The target is a bacterial MmcQ/YjbR family DNA-binding protein.

Target sequence: MTADEFRNLALELPGAEERSHMDHPDFRVGGKIFATLGPGEEWGMVKLTPDQQATFVEAEPEAFEPVKGGWGLKGATRVNLDTAREPGVVRALDAAWRNTAPKSLIQKYDRR

Starting antibody Fv: VH: QVQLQQSGPELVKPGASVKISCKASGYTFTTRLVSWVKQRPGEGPEWIGRIYPGDGKTSSTGKFKDKATLTADKSSNTAYIHLSSLTSEDSAVYFCARLSKSDVLDYWGQGTTLTVSS VL: DIQMTQSPASLSASVGEAVTITCRLSENVFIYLAWYQQKQGKSPQLLVYRASKLAEGVPSRFSGSGSGTQFSLKINSLQPEDFGTYYCQHYLGYPLTFGGGTKLEIK

A model of the two together, with the target as the first chain:
């Protein structure tokens, strides 16, 4: 998928906003980052738990891998945009958004 | 024109192994996932697993983890499923199917009938 | 695994009638649900993807609808060539799972 496709999927989540940090796009809900696009928009990142990360990497190892270093150990997960499937990215972005969004917003979304 | 051509029917004895081929043409083989699907007579399709031929990485269900091994040969544009320790429960039609740009199984092979009989 | 319940299991209808097949899922799959037609002795053929998008070459008498955990396939003005078995299938994540099927017989 393209970086614009990834961006659009992230911004479809309730309360999602695009900002930047260190000249990289980031996607926030409630002021907190749940996903980013990497340098030059060549890869994405989603903030998963370590258990979620393991599940995504096992299911789609060509598309998902841990970020190197301590952030990856905490669940930060790189998305290879060349190999990632849209349904897989939607599921990953939903999980990252749920890890980050205010509980009231999640409850409102789930009652729809 | 996208085509997936599978190898012919197999009749094998219990305990044997079999390797079914799926030759792809009409697209860039290394850029699309290939899935394998089992269908027993009178039953719905059952997804086994899939391979990304670009890097050879696979994923499969726990049920098939020790039964099926998925491989791909980039030089021949061919995906393979290797089924081991065959029993009568493995008798089925096996399909390969390609993942489209819309991430759905759009092109299917013609199927390979496997009969495991003593 | 995402469990899929397809209904009805079998169905008889006359040429020119409309039929509806439903698929219920144990989890939200958003719009990532497909419908397939399978003729006896043939591979499945894609009819609908993204819940409502017709695959290339599929007649407009087929339509899909739904999102989340409940989906439907409707066939308007049933034709003799529409007999066969119909499957729903999610493709949100792995494992991919299929419904149990609906066998459509033409009266």
């Amino acid at each position: 998928m393209t970086a614009d496709e990834f961006r659009n999927l992230a911004l479809e989540l309730p309360g999602a906003e695009e900002r930047s940090h260190m000249d990289h796009p980031d996607f926030r809900v409630g002021g907190k980052i749940f996903a980013t696009l990497g340098p030059g928009e060549e890869w994405g990142m989603v903030k998963l738990t370590p258990d979620q990360q393991a599940t995504f990497v096992e299911a789609e190892p060509e598309a998902f891998e841990p970020v190197k270093g301590g952030w990856g150990l905490k669940g930060a997960t790189r998305v290879n945009l060349d190999t990632a499937r849209e349904p897989g990215v939607v599921r990953a972005l939903d999980a990252a958004w749920r890890n980050t969004a205010p509980k009231s917003l999640i409850q409102k979304y789930d009652r729809r | 024109q996208v085509q997936l051509q599978q190898s012919g029917p197999e009749l094998v004895k219990p305990g044997a192994s079999v390797k079914i081929s799926c030759k792809a043409s009409g697209y860039t083989f290394t850029t699309r996932l290939v899935s394998w699907v089992k269908q027993r007579p009178g039953e719905g399709p059952e997804w086994i697993g899939r391979i990304y031929p670009g890097d050879g990485k696979t994923s499969s269900t726990g049920k098939f983890k020790d039964k099926a091994t998925l491989t791909a040969d980039k030089s021949s544009n061919t995906a393979y499923i290797h089924l081991s320790s065959l029993t009568s429960e493995d008798s089925a039609v096996y399909f390969c199917a390609r993942l489209s740009k819309s991430d759905v199984l759009d092109y299917w092979g013609q199927g390979t009938t496997l009969t495991v009989s003593s | 695994d995402i469990q899929m319940t397809q209904s009805p299991a079998s169905l008889s209808a006359s040429v020119g009638e409309a039929v509806t097949i439903t698929c219920r899922l144990s989890e939200n799959v958003f719009i990532y649900l497909a419908w397939y037609q399978q003729k006896q002795g043939k591979s499945p053929q894609l009819l609908v993807y993204r819940a409502s998008k017709l695959a290339e070459g599929v007649p407009s008498r087929f339509s899909g609808s739904g999102s989340g955990t409940q989906f439907s396939l409707k066939i308007n003005s049933l034709q003799p060539e529409d007999f066969g078995t119909y499957y729903c299938q999610h493709y949100l994540g792995y494992p991919l799972t299929f419904g149990g099927g609906t066998k459509l017989e033409i009266k």

All structures and outcomes here are computed predictions, not measurements, and real binding may differ.

Problem: How does the starting design respond to H:D103N with L:G93Q? (H: and L: mark the heavy and light chains, unprefixed residues are the target's, and each chain is numbered sequentially.)

Solution: The pair is predicted to weaken binding greatly. Originally, H:Asp103 in CDR-H3 lies against Arg85 and Pro87 and hydrogen-bonds to the Glu86 backbone, while L:Gly93 in CDR-L3 grazes Arg85 and Arg91. The mutant cannot be placed reliably, so its contacts offer no explanation. The starting sequence remains the working design.

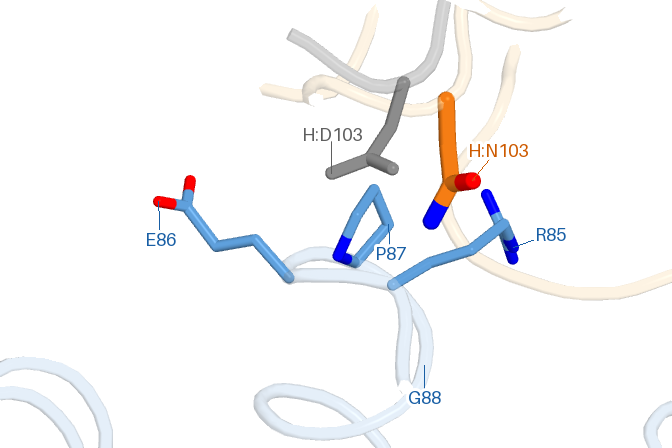
H:D103N overlaid on the earlier pose near Arg85, Glu86 and Pro87, with the old side chain gray, the new one orange and target residues blue. These views use one predicted model apiece and draw its polar contacts as dashes; some don't hold up in repeat predictions, and the text doesn't count them.

Problem: What follows from H:D55R, H:D103Y and L:R50Y together?

Solution: This mutant badly underperforms in silico, with no dependable pose. H:Asp55 only brushes Glu62, but L:Arg50 in CDR-L2 forms a salt bridge with Glu86. Losing that bridge, or crowding Arg85 and Pro87 with tyrosine, could be responsible.

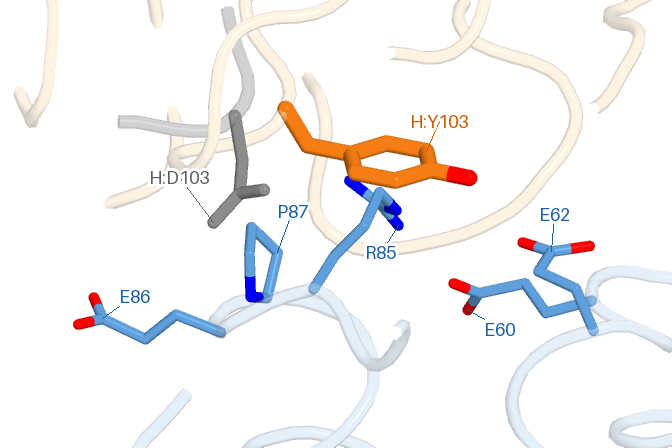
H:D103Y overlaid on the earlier pose near Arg85, Glu86 and Pro87.

Problem: How do H:L99E, H:D103N and L:L92F fare?

Solution: They are predicted to strengthen binding, and this mutant becomes the working design. In CDR-H3, H:Leu99 simply rests against Arg85, whereas glutamate keeps that contact and adds a salt bridge. H:Asn103 retains the aspartate's contacts and gains a backbone hydrogen bond to Arg85. In CDR-L3, L:Phe92 stays against Arg91, exchanges Pro87 for Val90 and loses the leucine's backbone bond to Arg85; L:Tyr94 also loses its packing on Arg85. Charge pairing plausibly helps, though no replacement is isolated.

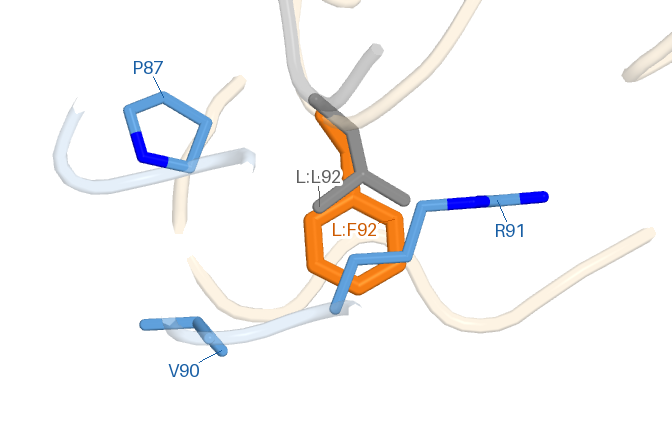
L:L92F beside Pro87, Val90 and Arg91.

Problem: What is the effect of H:Y52N, L:N28W and L:Y32Q?

Solution: The combination is predicted to be severely damaging. H:Tyr52 in CDR-H2 leans on Glu62 and Thr83, while L:Tyr32 in CDR-L1 hydrogen-bonds to Glu86 and covers Glu86, Pro87 and Val90. L:Asn28 has no consistent contact. No trustworthy complex emerges, perhaps because smaller amides cannot replace two aromatic surfaces.

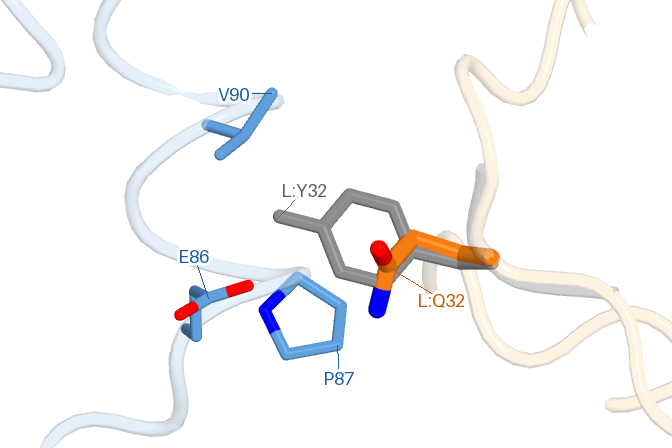
L:Y32Q overlaid on the earlier pose near Glu86, Pro87 and Val90.

Problem: What does L:R50I do alone?

Solution: Predicted binding weakens sharply, and the pose becomes uncertain. Isoleucine is short and uncharged, so it cannot reproduce the salt bridge to Glu86. This single replacement suggests that the charge pair anchors the light chain to that target helix.

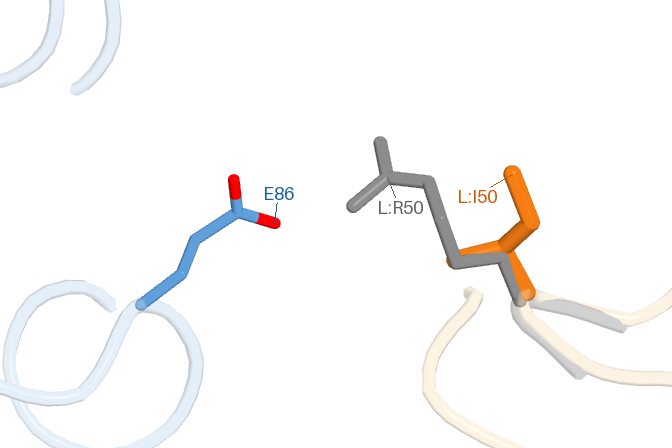
L:R50I overlaid on the earlier pose near Glu86.

Problem: How does H:S59I, in CDR-H2, compare with the working design?

Solution: It underperforms in silico. Serine hydrogen-bonds to the backbone of Glu58 and Ala59, whereas isoleucine keeps only the packing against Ala59. H:Tyr52 also loses Glu62 and Thr83, and H:Asn103 its backbone bond to Arg85, suggesting that the branched side chain disturbs the wider heavy-chain fit.

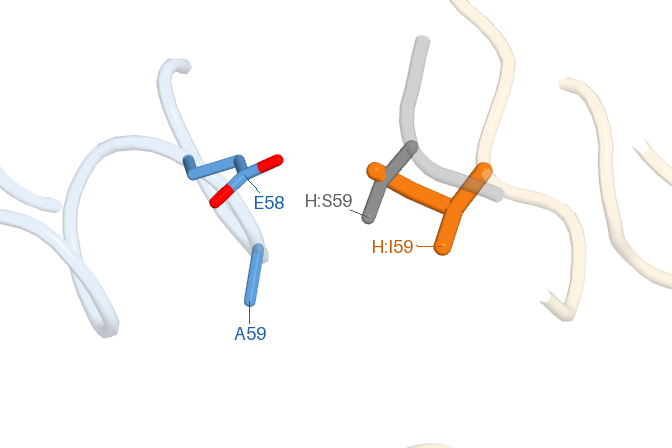
H:S59I beside Glu58 and Ala59.

Problem: What happens with H:Y52R, L:Y91D and L:Y94T?

Solution: Binding is predicted to weaken greatly, and no reliable arrangement is found. In the working design, H:Tyr52 meets Glu62 and Thr83, L:Tyr91 meets Pro87, and L:Tyr94 meets Ala59 and Glu60. Exchanging all three rings for charged or small side chains probably removes too much packing.

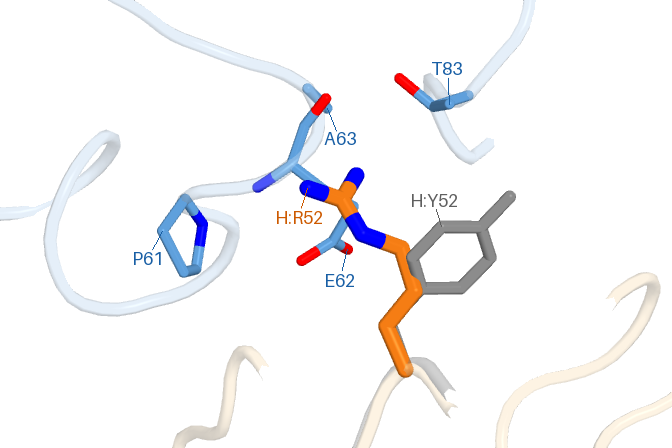
H:Y52R overlaid on the earlier pose near Pro61, Glu62 and Thr83.

Problem: How does the pair H:L33Y and H:R50H perform?

Solution: It underperforms by a wide margin in silico. H:Leu33 in CDR-H1 sits against Arg85, but tyrosine only skims Ala59 through Glu62. In CDR-H2, H:His50 keeps the arginine's hydrogen bond to the Ala59 backbone but loses the Glu62 salt bridge, as expected of a shorter, mostly neutral residue. Other heavy-chain contacts with Glu58, Thr83 and Arg85 also disappear. Either replacement could contribute.

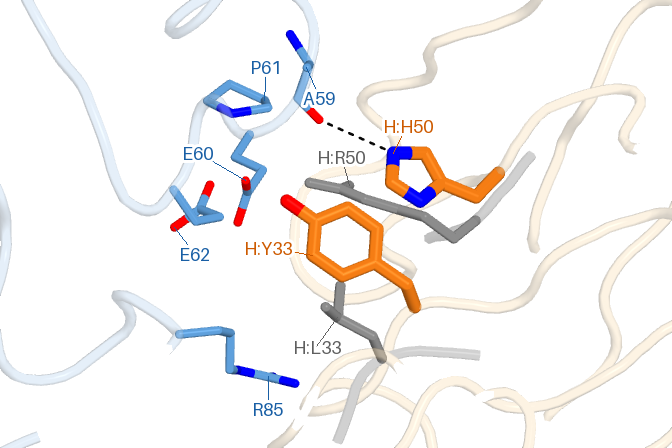
H:R50H and H:L33Y beside Ala59 through Glu62 and Arg85.

Problem: What comes of H:E99D with L:Y91W?

Solution: These replacements are predicted to be highly damaging. Aspartate, one carbon shorter than glutamate, scarcely reaches Arg85, and the salt bridge is gone. H:Asn103 loses its hydrogen bonds to Arg85 and Glu86. L:Trp91 rests on Pro87 as tyrosine does. Insufficient reach is a plausible cause, although the larger ring may also disturb CDR-H3.

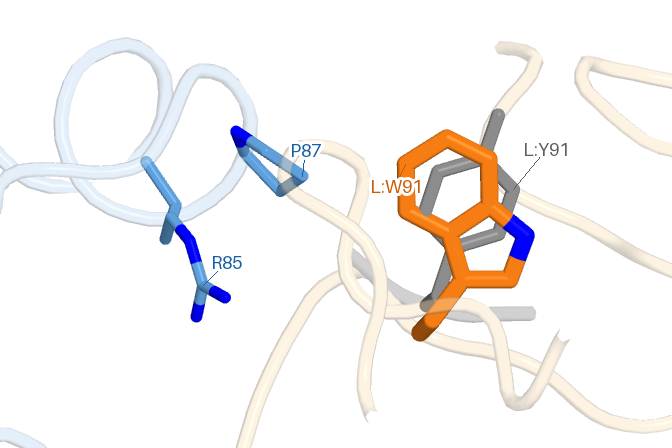
L:Y91W beside Arg85 and Pro87.

Problem: Where do H:S59G and L:F30L leave the design?

Solution: They are predicted to be tolerated, with essentially no change, and are not carried forward. Glycine gives up serine's contacts with Glu58 and Ala59. In CDR-L1, leucine only grazes Val90, where phenylalanine packs, and L:Phe92 loses Val90 too. These contacts appear dispensable, so isoleucine's cost in place of H:Ser59 may reflect bulk more than missing hydrogen bonds.

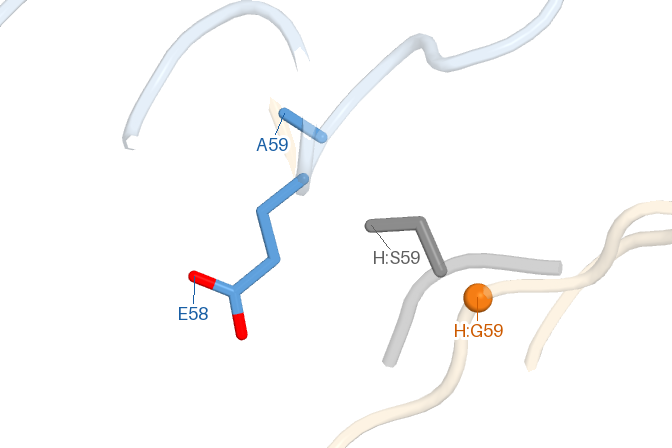
H:S59G beside Glu58 and Ala59.

Problem: What is expected of L:Y32N by itself?

Solution: The mutant heavily underperforms in silico and has no convincing pose. Asparagine can form hydrogen bonds, but is probably too short to reach Glu86 while covering Pro87 and Val90 as tyrosine does. That reading also fits the earlier mutant containing L:Y32Q.

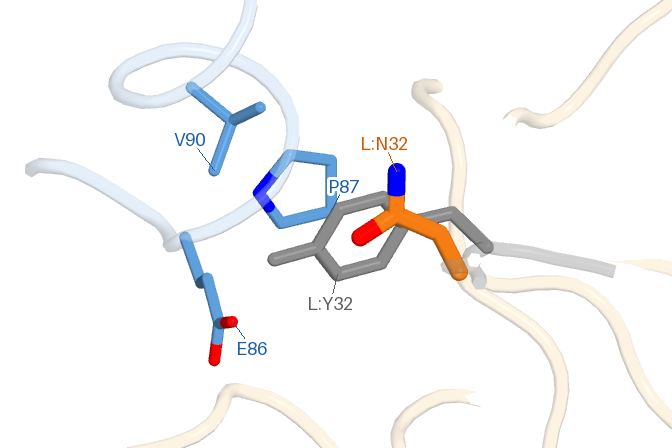
L:Y32N with Glu86, Pro87 and Val90.

Problem: How do L:I31V and L:G93M affect the design?

Solution: The pair is predicted to be advantageous and joins the working design. Neither L:Ile31 nor L:Val31 contacts the target steadily. L:Met93 lies against Arg91, which glycine hardly touches; L:Phe92 gains a backbone hydrogen bond to Arg91, and L:Tyr94 regains Arg85. Meanwhile, H:Ser59 loses its Glu58 bond and Ala59 packing, and L:Phe92 leaves Val90. Flexible, nonpolar methionine may suit arginine's hydrocarbon stem better than the glutamine tried earlier, but neither is tested alone.

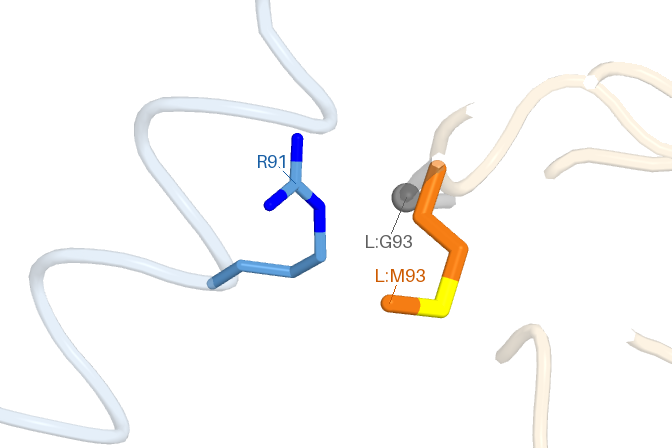
L:G93M beside Arg91.

Problem: What does L:Y94L, in CDR-L3, bring?

Solution: A large weakening of binding is predicted. Tyrosine touches both Ala59 and Arg85, while leucine keeps only Ala59. The ring seems to span two target segments in a way that a smaller hydrophobic side chain cannot.

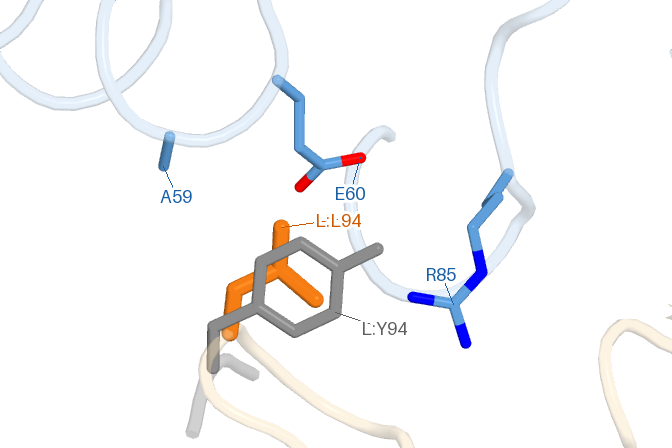
L:Y94L beside Ala59, Glu60 and Arg85.

Problem: How does H:R50N turn out?

Solution: It is predicted to be very damaging. Arginine bonds to the Ala59 backbone and forms a salt bridge with Glu62; with asparagine, the binder's placement is unresolved. Both asparagine and the earlier histidine lack arginine's length and dependable positive charge, which this acidic loop likely needs.

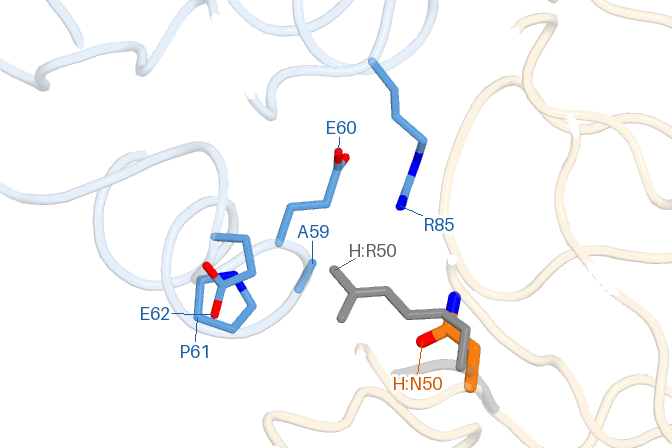
H:R50N with Ala59 through Glu62 and Arg85.

Problem: What results from L:F30R?

Solution: This mutant outperforms the working design in silico and takes its place. By this stage, L:Phe30 only brushes Tyr109. Arginine instead lightly touches Val90 and Asp94, and H:Ser59 recovers its packing on Ala59. Attraction to Asp94 may help, but no salt bridge is modelled, so the contacts explain little of the gain.

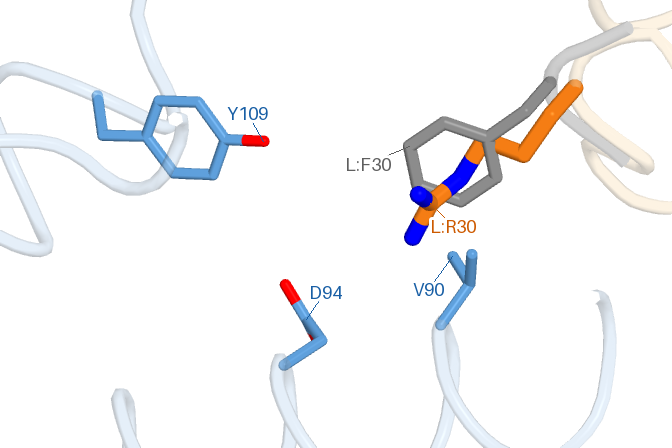
L:F30R beside Val90, Asp94 and Tyr109.

This last mutant is the best overall and far outperforms the start in silico, with a confidently predicted interface. It carries H:L99E, H:D103N, L:F30R, L:I31V, L:L92F and L:G93M.

Final design: VH: QVQLQQSGPELVKPGASVKISCKASGYTFTTRLVSWVKQRPGEGPEWIGRIYPGDGKTSSTGKFKDKATLTADKSSNTAYIHLSSLTSEDSAVYFCARESKSNVLDYWGQGTTLTVSS VL: DIQMTQSPASLSASVGEAVTITCRLSENVRVYLAWYQQKQGKSPQLLVYRASKLAEGVPSRFSGSGSGTQFSLKINSLQPEDFGTYYCQHYFMYPLTFGGGTKLEIK

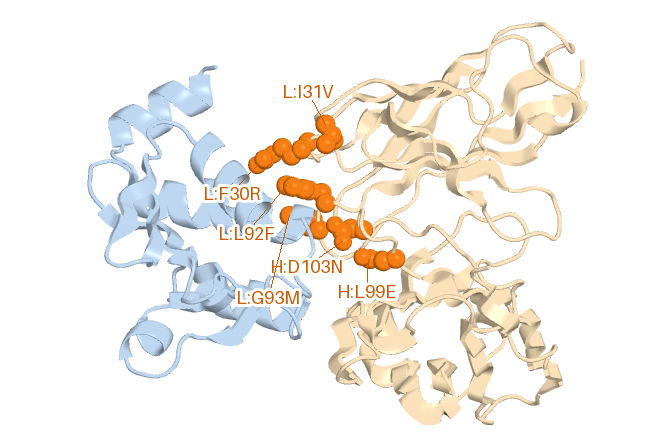
The final complex, with the target pale blue, the binder pale orange and side chains that differ from the start as orange spheres.

For this target, the predictions favor long side chains of complementary charge: H:Arg50 for Glu62, L:Arg50 for Glu86 and, on evidence from combined replacements, H:Glu99 for Arg85. They also favor aromatic coverage, with L:Tyr32 over Glu86, Pro87 and Val90, and L:Tyr94 between Ala59 and Arg85. Less directly supported are H:Tyr52 against Glu62 and Thr83, H:Asn103 bonding to Arg85 and Glu86, and hydrophobic L:Phe92 and L:Met93 against Arg91. At the edge, L:Arg30 is preferred to phenylalanine, and a small residue suits the site of H:Ser59. The predictions argue against adding branched bulk at that serine, shortening or neutralizing the salt-bridge partners, and trading the central tyrosines for smaller side chains.